Q: The target is FetA, the ATP-binding protein of an iron ABC transporter from Erwiniaceae. Its sequence is: MNALPPLLQVREVSFVRQGKTLLAPVSFELHRGEFLWLTGPSGAGKTTLLKIIASLLEPTGGEVLFHGQPIVALKPEPYRQRVSCVFQTPQLFGRTVCDNLSLPYQIRQQAVDLQHLGRELRRVNLSEEMLDKSVEQLSGGEKQRVALLRHLQFPPEILLLDEISSALDEANKLTVQTIINQQVSNGVAAIWISHDSHEAEDGRRRITLRPDGQEGRHGSA

The starting design is a 66-residue minibinder: QDEEDEKEYKKIYEMLMKALKKRVKEYNGDASDEEAEEAEEFFAEVIQYLDLLRDFMRRRREERRQ

Where does it sit on FetA?

A: Two binder helices cover a site with nonpolar target residues such as Phe93, Leu103 and Ile107, and charged ones such as Glu77, Arg80, Arg108 and Arg150. All structures and binding outcomes here are computed predictions, not measurements.

Q: The first trial changes binder Leu16 to Asp and Leu52 to Ile. What happens?

A: The pair is predicted to diminish binding and is dropped. Leu16, in helix 1, rests on target Phe93, while Leu52, in helix 2, meets target Gln81, Ile107 and Arg108. The edited binder cannot be placed reliably. A charge beside Phe93 is plausibly costly, but neither edit is isolated.

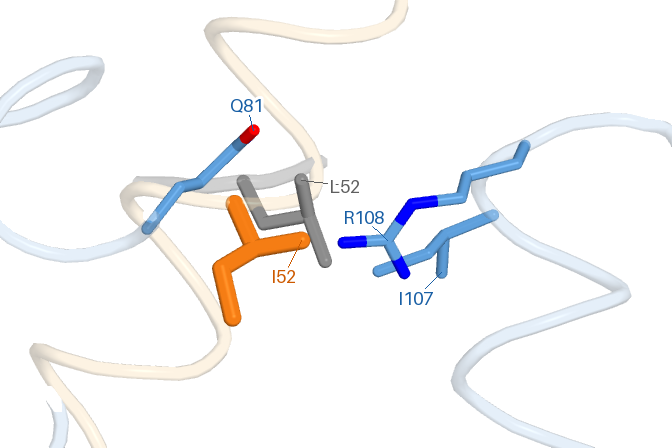
Binder Leu52 to Ile near target Gln81, Ile107 and Arg108, with the old side chain gray, the new one orange and target residues blue. The close-ups each come from a single predicted structure, whose polar contacts are dashed; only those that persist from model to model count as bonds in the text.

Q: What about Glu41 to Gln, Leu53 to Phe and Phe56 to Trp, all in helix 2?

A: Predicted binding diminishes, so the start remains the running best. The original residues touch target Phe87, Ile107 and Arg108, respectively. The bulkier rings may not fit, though the new arrangement is too uncertain to tell.

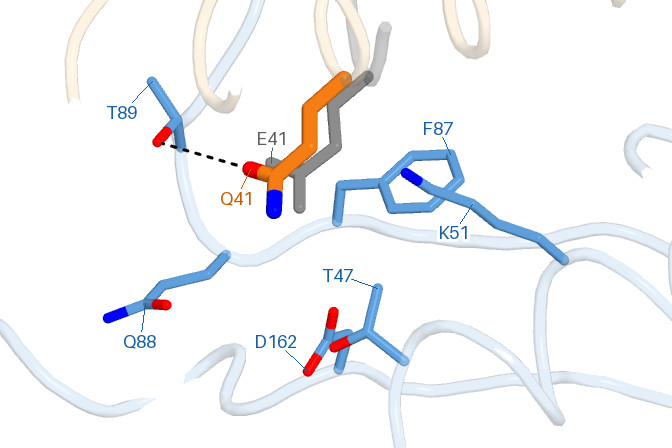
Binder Glu41 to Gln near target Phe87 and Asp162.

Q: And Asp51 to Ser, in helix 2?

A: This edit is predicted to boost binding and is kept. Asp51 forms a salt bridge with target Arg80 but lies near the negative Glu77. Serine touches both and hydrogen bonds to Arg80, so it probably relieves repulsion while preserving a polar link.

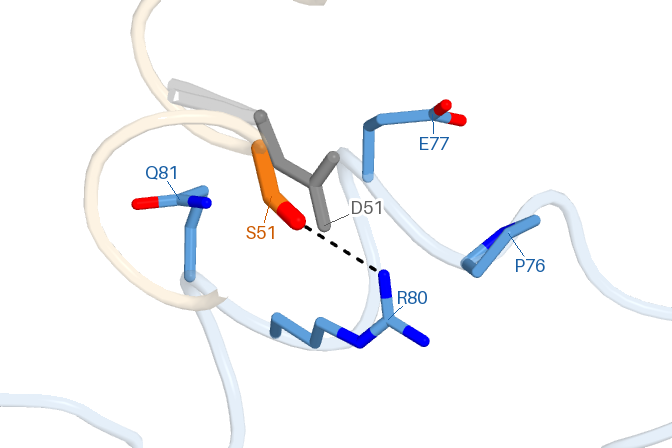
Binder Asp51 to Ser near target Glu77 and Arg80.

Q: How do Glu38 to Phe, Glu40 to Asp and Tyr49 to Arg fare on that helix?

A: They greatly diminish predicted binding and are discarded. Glu38 touches target Thr89, and Glu40 pairs with target Arg17 and Lys51. Tyr49 lies against target Phe93 and Leu103 and hydrogen bonds to Arg150. No dependable complex emerges, but an arginine there could both lose packing and repel Arg150.

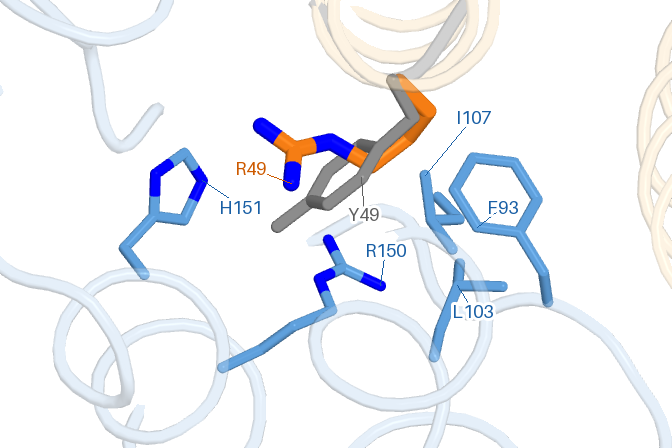
Binder Tyr49 to Arg near target Phe93, Leu103 and Arg150.

Q: What follows from Lys7 to Arg with Glu45 to Asp?

A: Modelled binding diminishes, and neither stays. Position 7, in helix 1, has no lasting target contact either way. Glu45, in helix 2, makes a salt bridge to target Arg150 and a hydrogen bond to His151. Aspartate loses both, bonding instead to the backbone of target Gln91, which suggests it is too short.

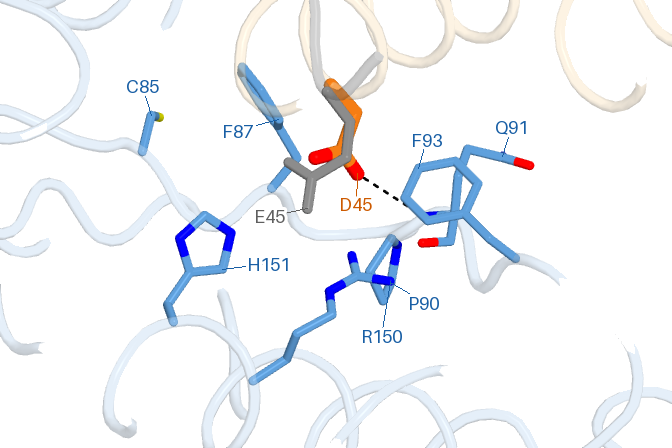
Binder Glu45 to Asp near target Gln91, Arg150 and His151.

Q: What about Tyr9 to Phe, Met15 to Phe and Arg54 to Tyr?

A: Together they are predicted to boost binding, and all carry forward. In helix 1, Phe15 retains methionine's contacts with target Phe93 and Leu103 and adds Gly94 and Asp99. Phe9 loses its hold on target Gln109, and Tyr54, in helix 2, makes no stable contact. Broader packing by Phe15 is the likeliest cause, although it is not tested alone.

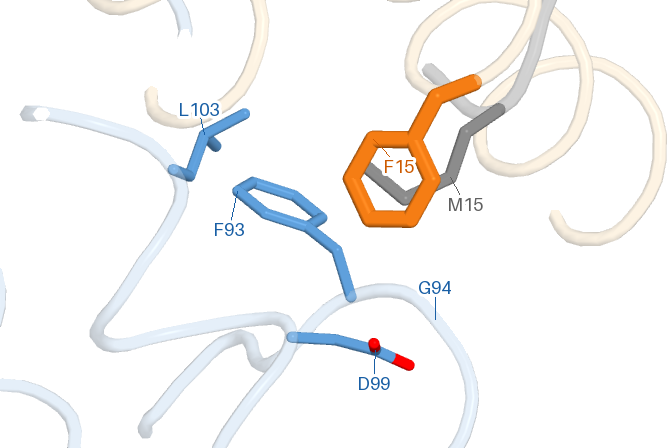
Binder Met15 to Phe near target Phe93, Gly94, Asp99 and Leu103.

Q: And Glu38 to Asp, Ile47 to Leu and Leu52 to Glu, in helix 2?

A: The set is expected to diminish binding and is rejected. Asp38 hydrogen bonds to target Gln91. Leu47 loses target Leu56, and Glu52 gives up target Ile107 while forming a salt bridge with Arg108. Binder Gln48 also loses its bond to the backbone of target Cys85. The new bridge apparently cannot offset these losses.

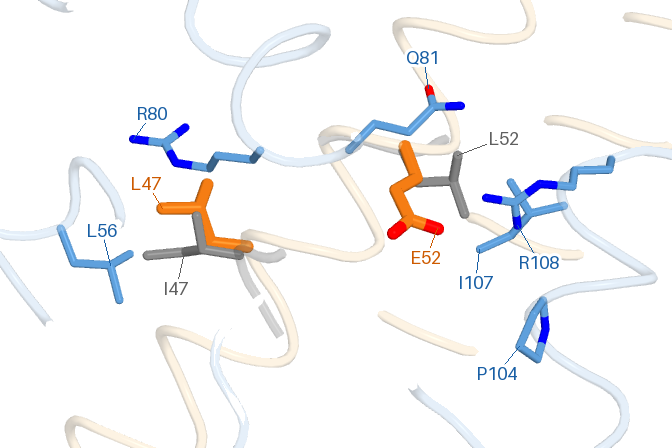
Binder Leu52 to Glu and Ile47 to Leu near target Leu56, Arg80, Ile107 and Arg108.

Q: What does Phe56 to Glu do?

A: It boosts predicted binding and joins the running best. Glutamate still lies against target Ile107 and Arg108 but leaves Gln109, which binder Phe9 and Arg60 now lean on. A negative charge probably suits the neighborhood of Arg108, although no salt bridge appears at this stage.

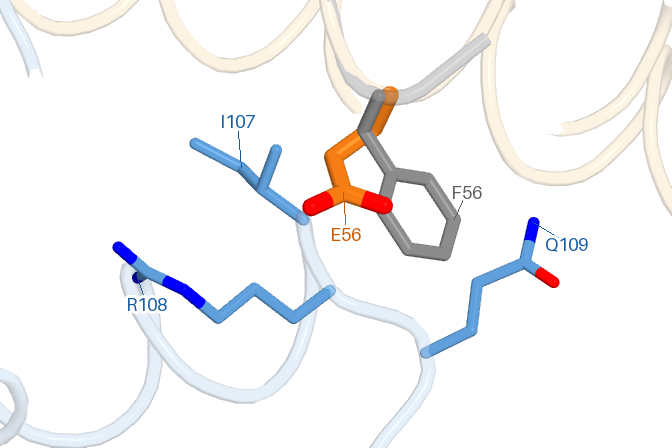
Binder Phe56 to Glu near target Ile107, Arg108 and Gln109.

Q: And Arg60 to Ala, farther along helix 2?

A: Predicted binding is essentially unchanged, so Arg60 stays. Alanine loses the hydrogen bond to target Gln109 and only grazes it. Binder Asp5 gains a bond to that residue, perhaps compensating.

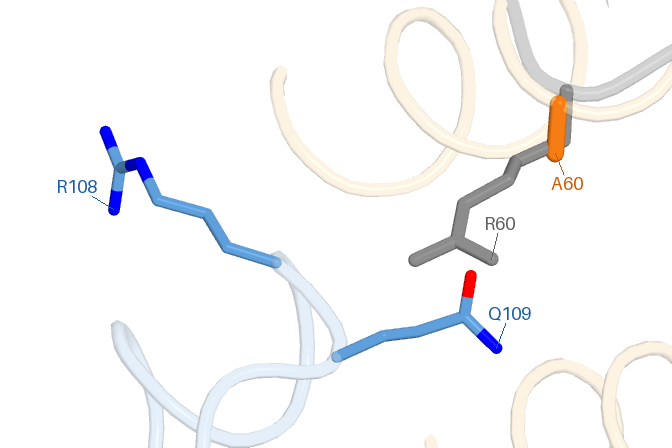
Binder Arg60 to Ala near target Arg108 and Gln109.

Q: How about Phe15 to Asn, Glu37 to Pro and Glu40 to Arg?

A: This trial is predicted to diminish binding sharply and is set aside. Asn15 loses the ring's contacts with target Phe93, Gly94 and Leu103, and Arg40 forfeits the salt bridge to target Lys51. Position 37 has no consistent contact before or after, but proline could disturb helix 2. Any of these may contribute.

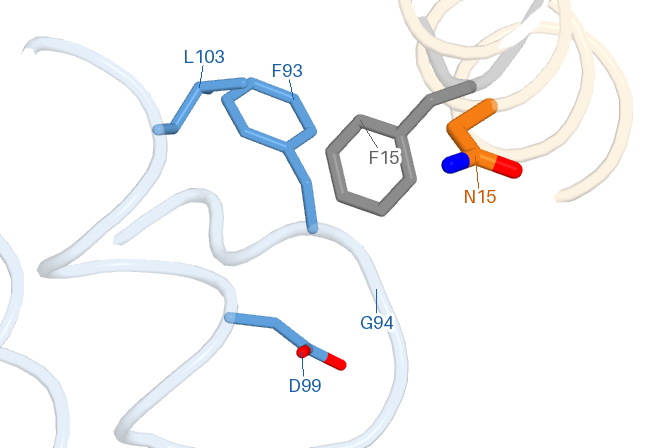
Binder Phe15 to Asn near target Phe93, Gly94 and Leu103.

Q: What comes of Asp5 to Leu, Glu38 to Asn and Glu56 to Ile?

A: Computed binding diminishes, and the running best stands. Leu5, in helix 1, settles against target Gln109, and Asn38 hydrogen bonds to target Thr89 and Gln91. However, Ile56 loses target Arg108 and only brushes Ile107, consistent with a preference for glutamate there.

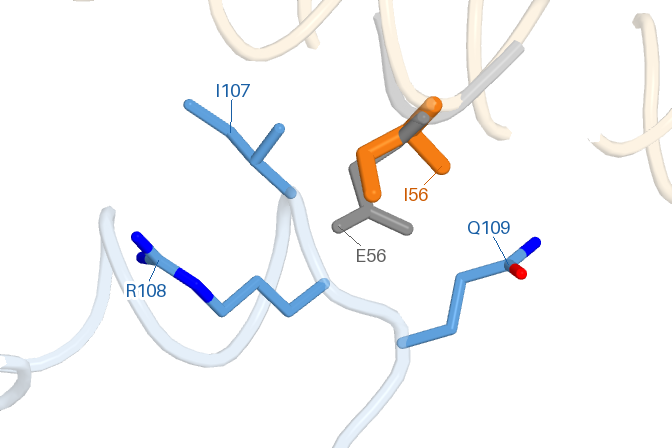
Binder Glu56 to Ile near target Ile107, Arg108 and Gln109.

Q: And Ala19 to Ser with Leu52 to Lys?

A: The pair is predicted to boost binding, and both are kept. Ser19, in helix 1, stays on target Phe93 and adds a hydrogen bond to the Gly94 backbone. Lys52 leaves target Arg108, keeps Gln81 and Ile107, and hydrogen bonds to Ser84 and the Arg80 backbone. Each seems to add polar bonding while retaining packing, so either could be responsible.

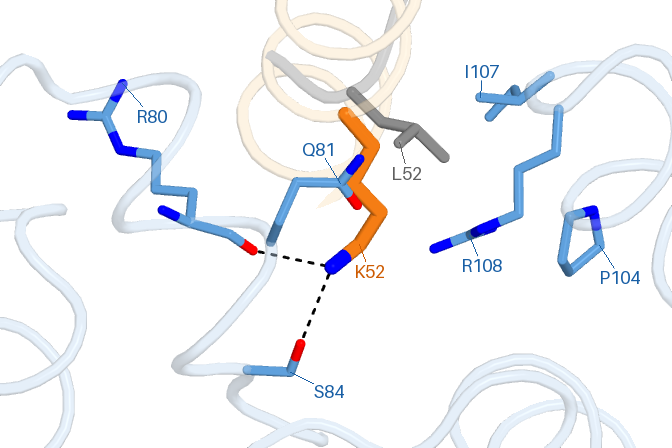
Binder Leu52 to Lys near target Arg80, Gln81, Ser84 and Ile107.

Q: What about Asp5 to Gln, Asp55 to Ala and Arg60 to Phe?

A: They leave predicted binding about level and are not adopted. Ala55, in helix 2, loses the hydrogen bond to target Gln81, and a salt bridge that binder Glu56 by now makes with target Arg108 disappears. Gln5 and Phe60 both rest on target Gln109, and Phe60 also on Arg108, possibly balancing the losses.

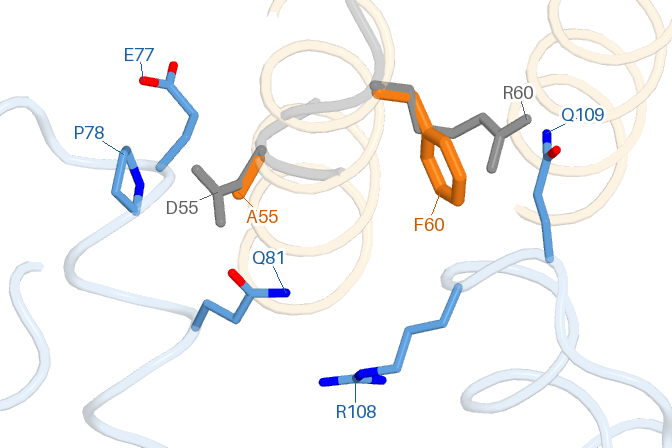
Binder Asp55 to Ala and Arg60 to Phe near target Gln81, Arg108 and Gln109.

Q: How do Ile12 to Tyr, Ile47 to Leu and Asp55 to Asn fare?

A: Modelled binding is greatly diminished, so none stays. Tyr12, in helix 1, keeps target Gln106 but loses Ile107. Leu47 still meets target Leu56 and Arg80, while Asn55 loses target Gln81. Since Ala55 also lacks the Gln81 bond in a neutral trial, Tyr12 is a reasonable suspect, but the contacts do not fully explain so large a drop.

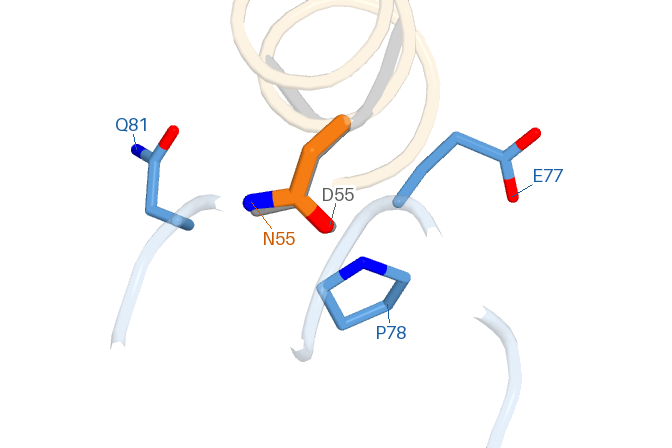
Binder Asp55 to Asn near target Glu77, Pro78 and Gln81.

Q: And Glu38 to Gln with Ala44 to His, in helix 2?

A: Expected binding hardly moves, and the running best is retained. Gln38 preserves the contacts with target Thr89 and Gln91. His44 keeps target Phe87 and also reaches Lys51 and Leu56, without evident benefit.

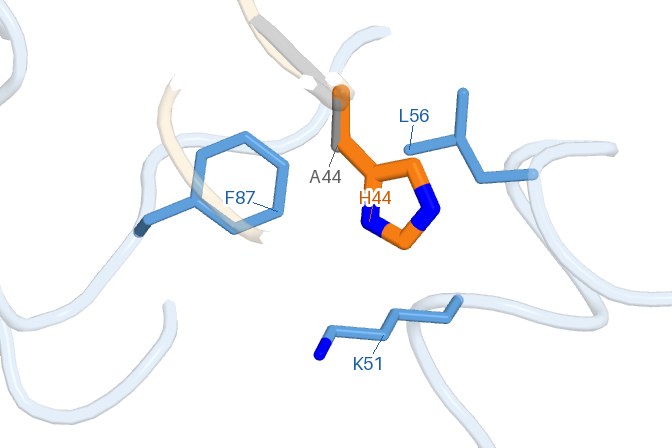
Binder Ala44 to His near target Lys51, Leu56 and Phe87.

Q: What do Val46 to Leu and Ile47 to Thr do in that helix?

A: Binding is predicted to stay much the same, so neither is kept. Leu46 touches target Phe93 as valine does, and Thr47 holds target Leu56 but loses Arg80.

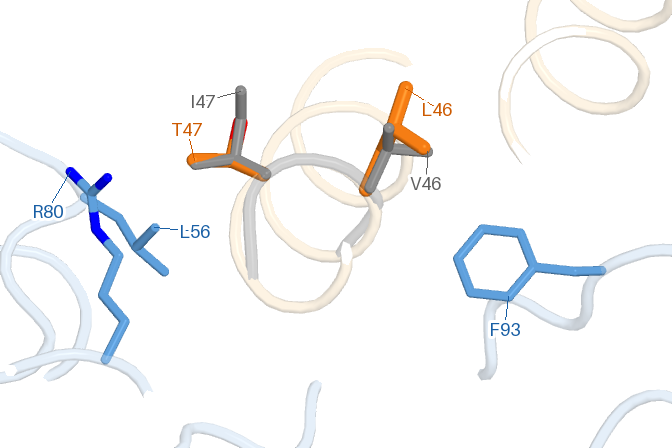
Binder Ile47 to Thr and Val46 to Leu near target Leu56, Arg80 and Phe93.

Q: Which design is best overall?

A: It carries Tyr9 to Phe, Met15 to Phe, Ala19 to Ser, Asp51 to Ser, Leu52 to Lys, Arg54 to Tyr and Phe56 to Glu. With a confidently modelled interface, it is predicted to bind far better than the start: QDEEDEKEFKKIYEFLMKSLKKRVKEYNGDASDEEAEEAEEFFAEVIQYLSKLYDEMRRRREERRQ

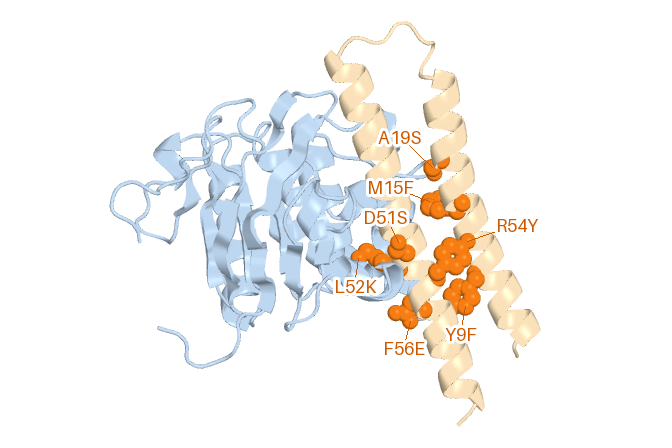
The final complex, with the target pale blue, the binder pale orange and side chains that differ from the start as orange spheres.

Q: What does this target want from a binder?

A: The predictions favor nonpolar cover over target Phe93, Leu103 and Ile107, supplied by binder Ile12, Phe15 and Tyr49, with Glu45 long enough to reach target Arg150 and His151. Around that core, they favor a small neutral polar residue at binder position 51 and an acid at 56, each supported by a single edit. Ser19 and Lys52, which bond to the target backbone, are favored as a pair. Binder positions 44, 46 and 60 appear more tolerant.

The changes to avoid are less certain because they come from combined edits. On the binder, the predictions argue against Tyr at 12, Asn at 15, Asp at 16 or 45, Leu at 47, Arg at 49 and Glu at 52.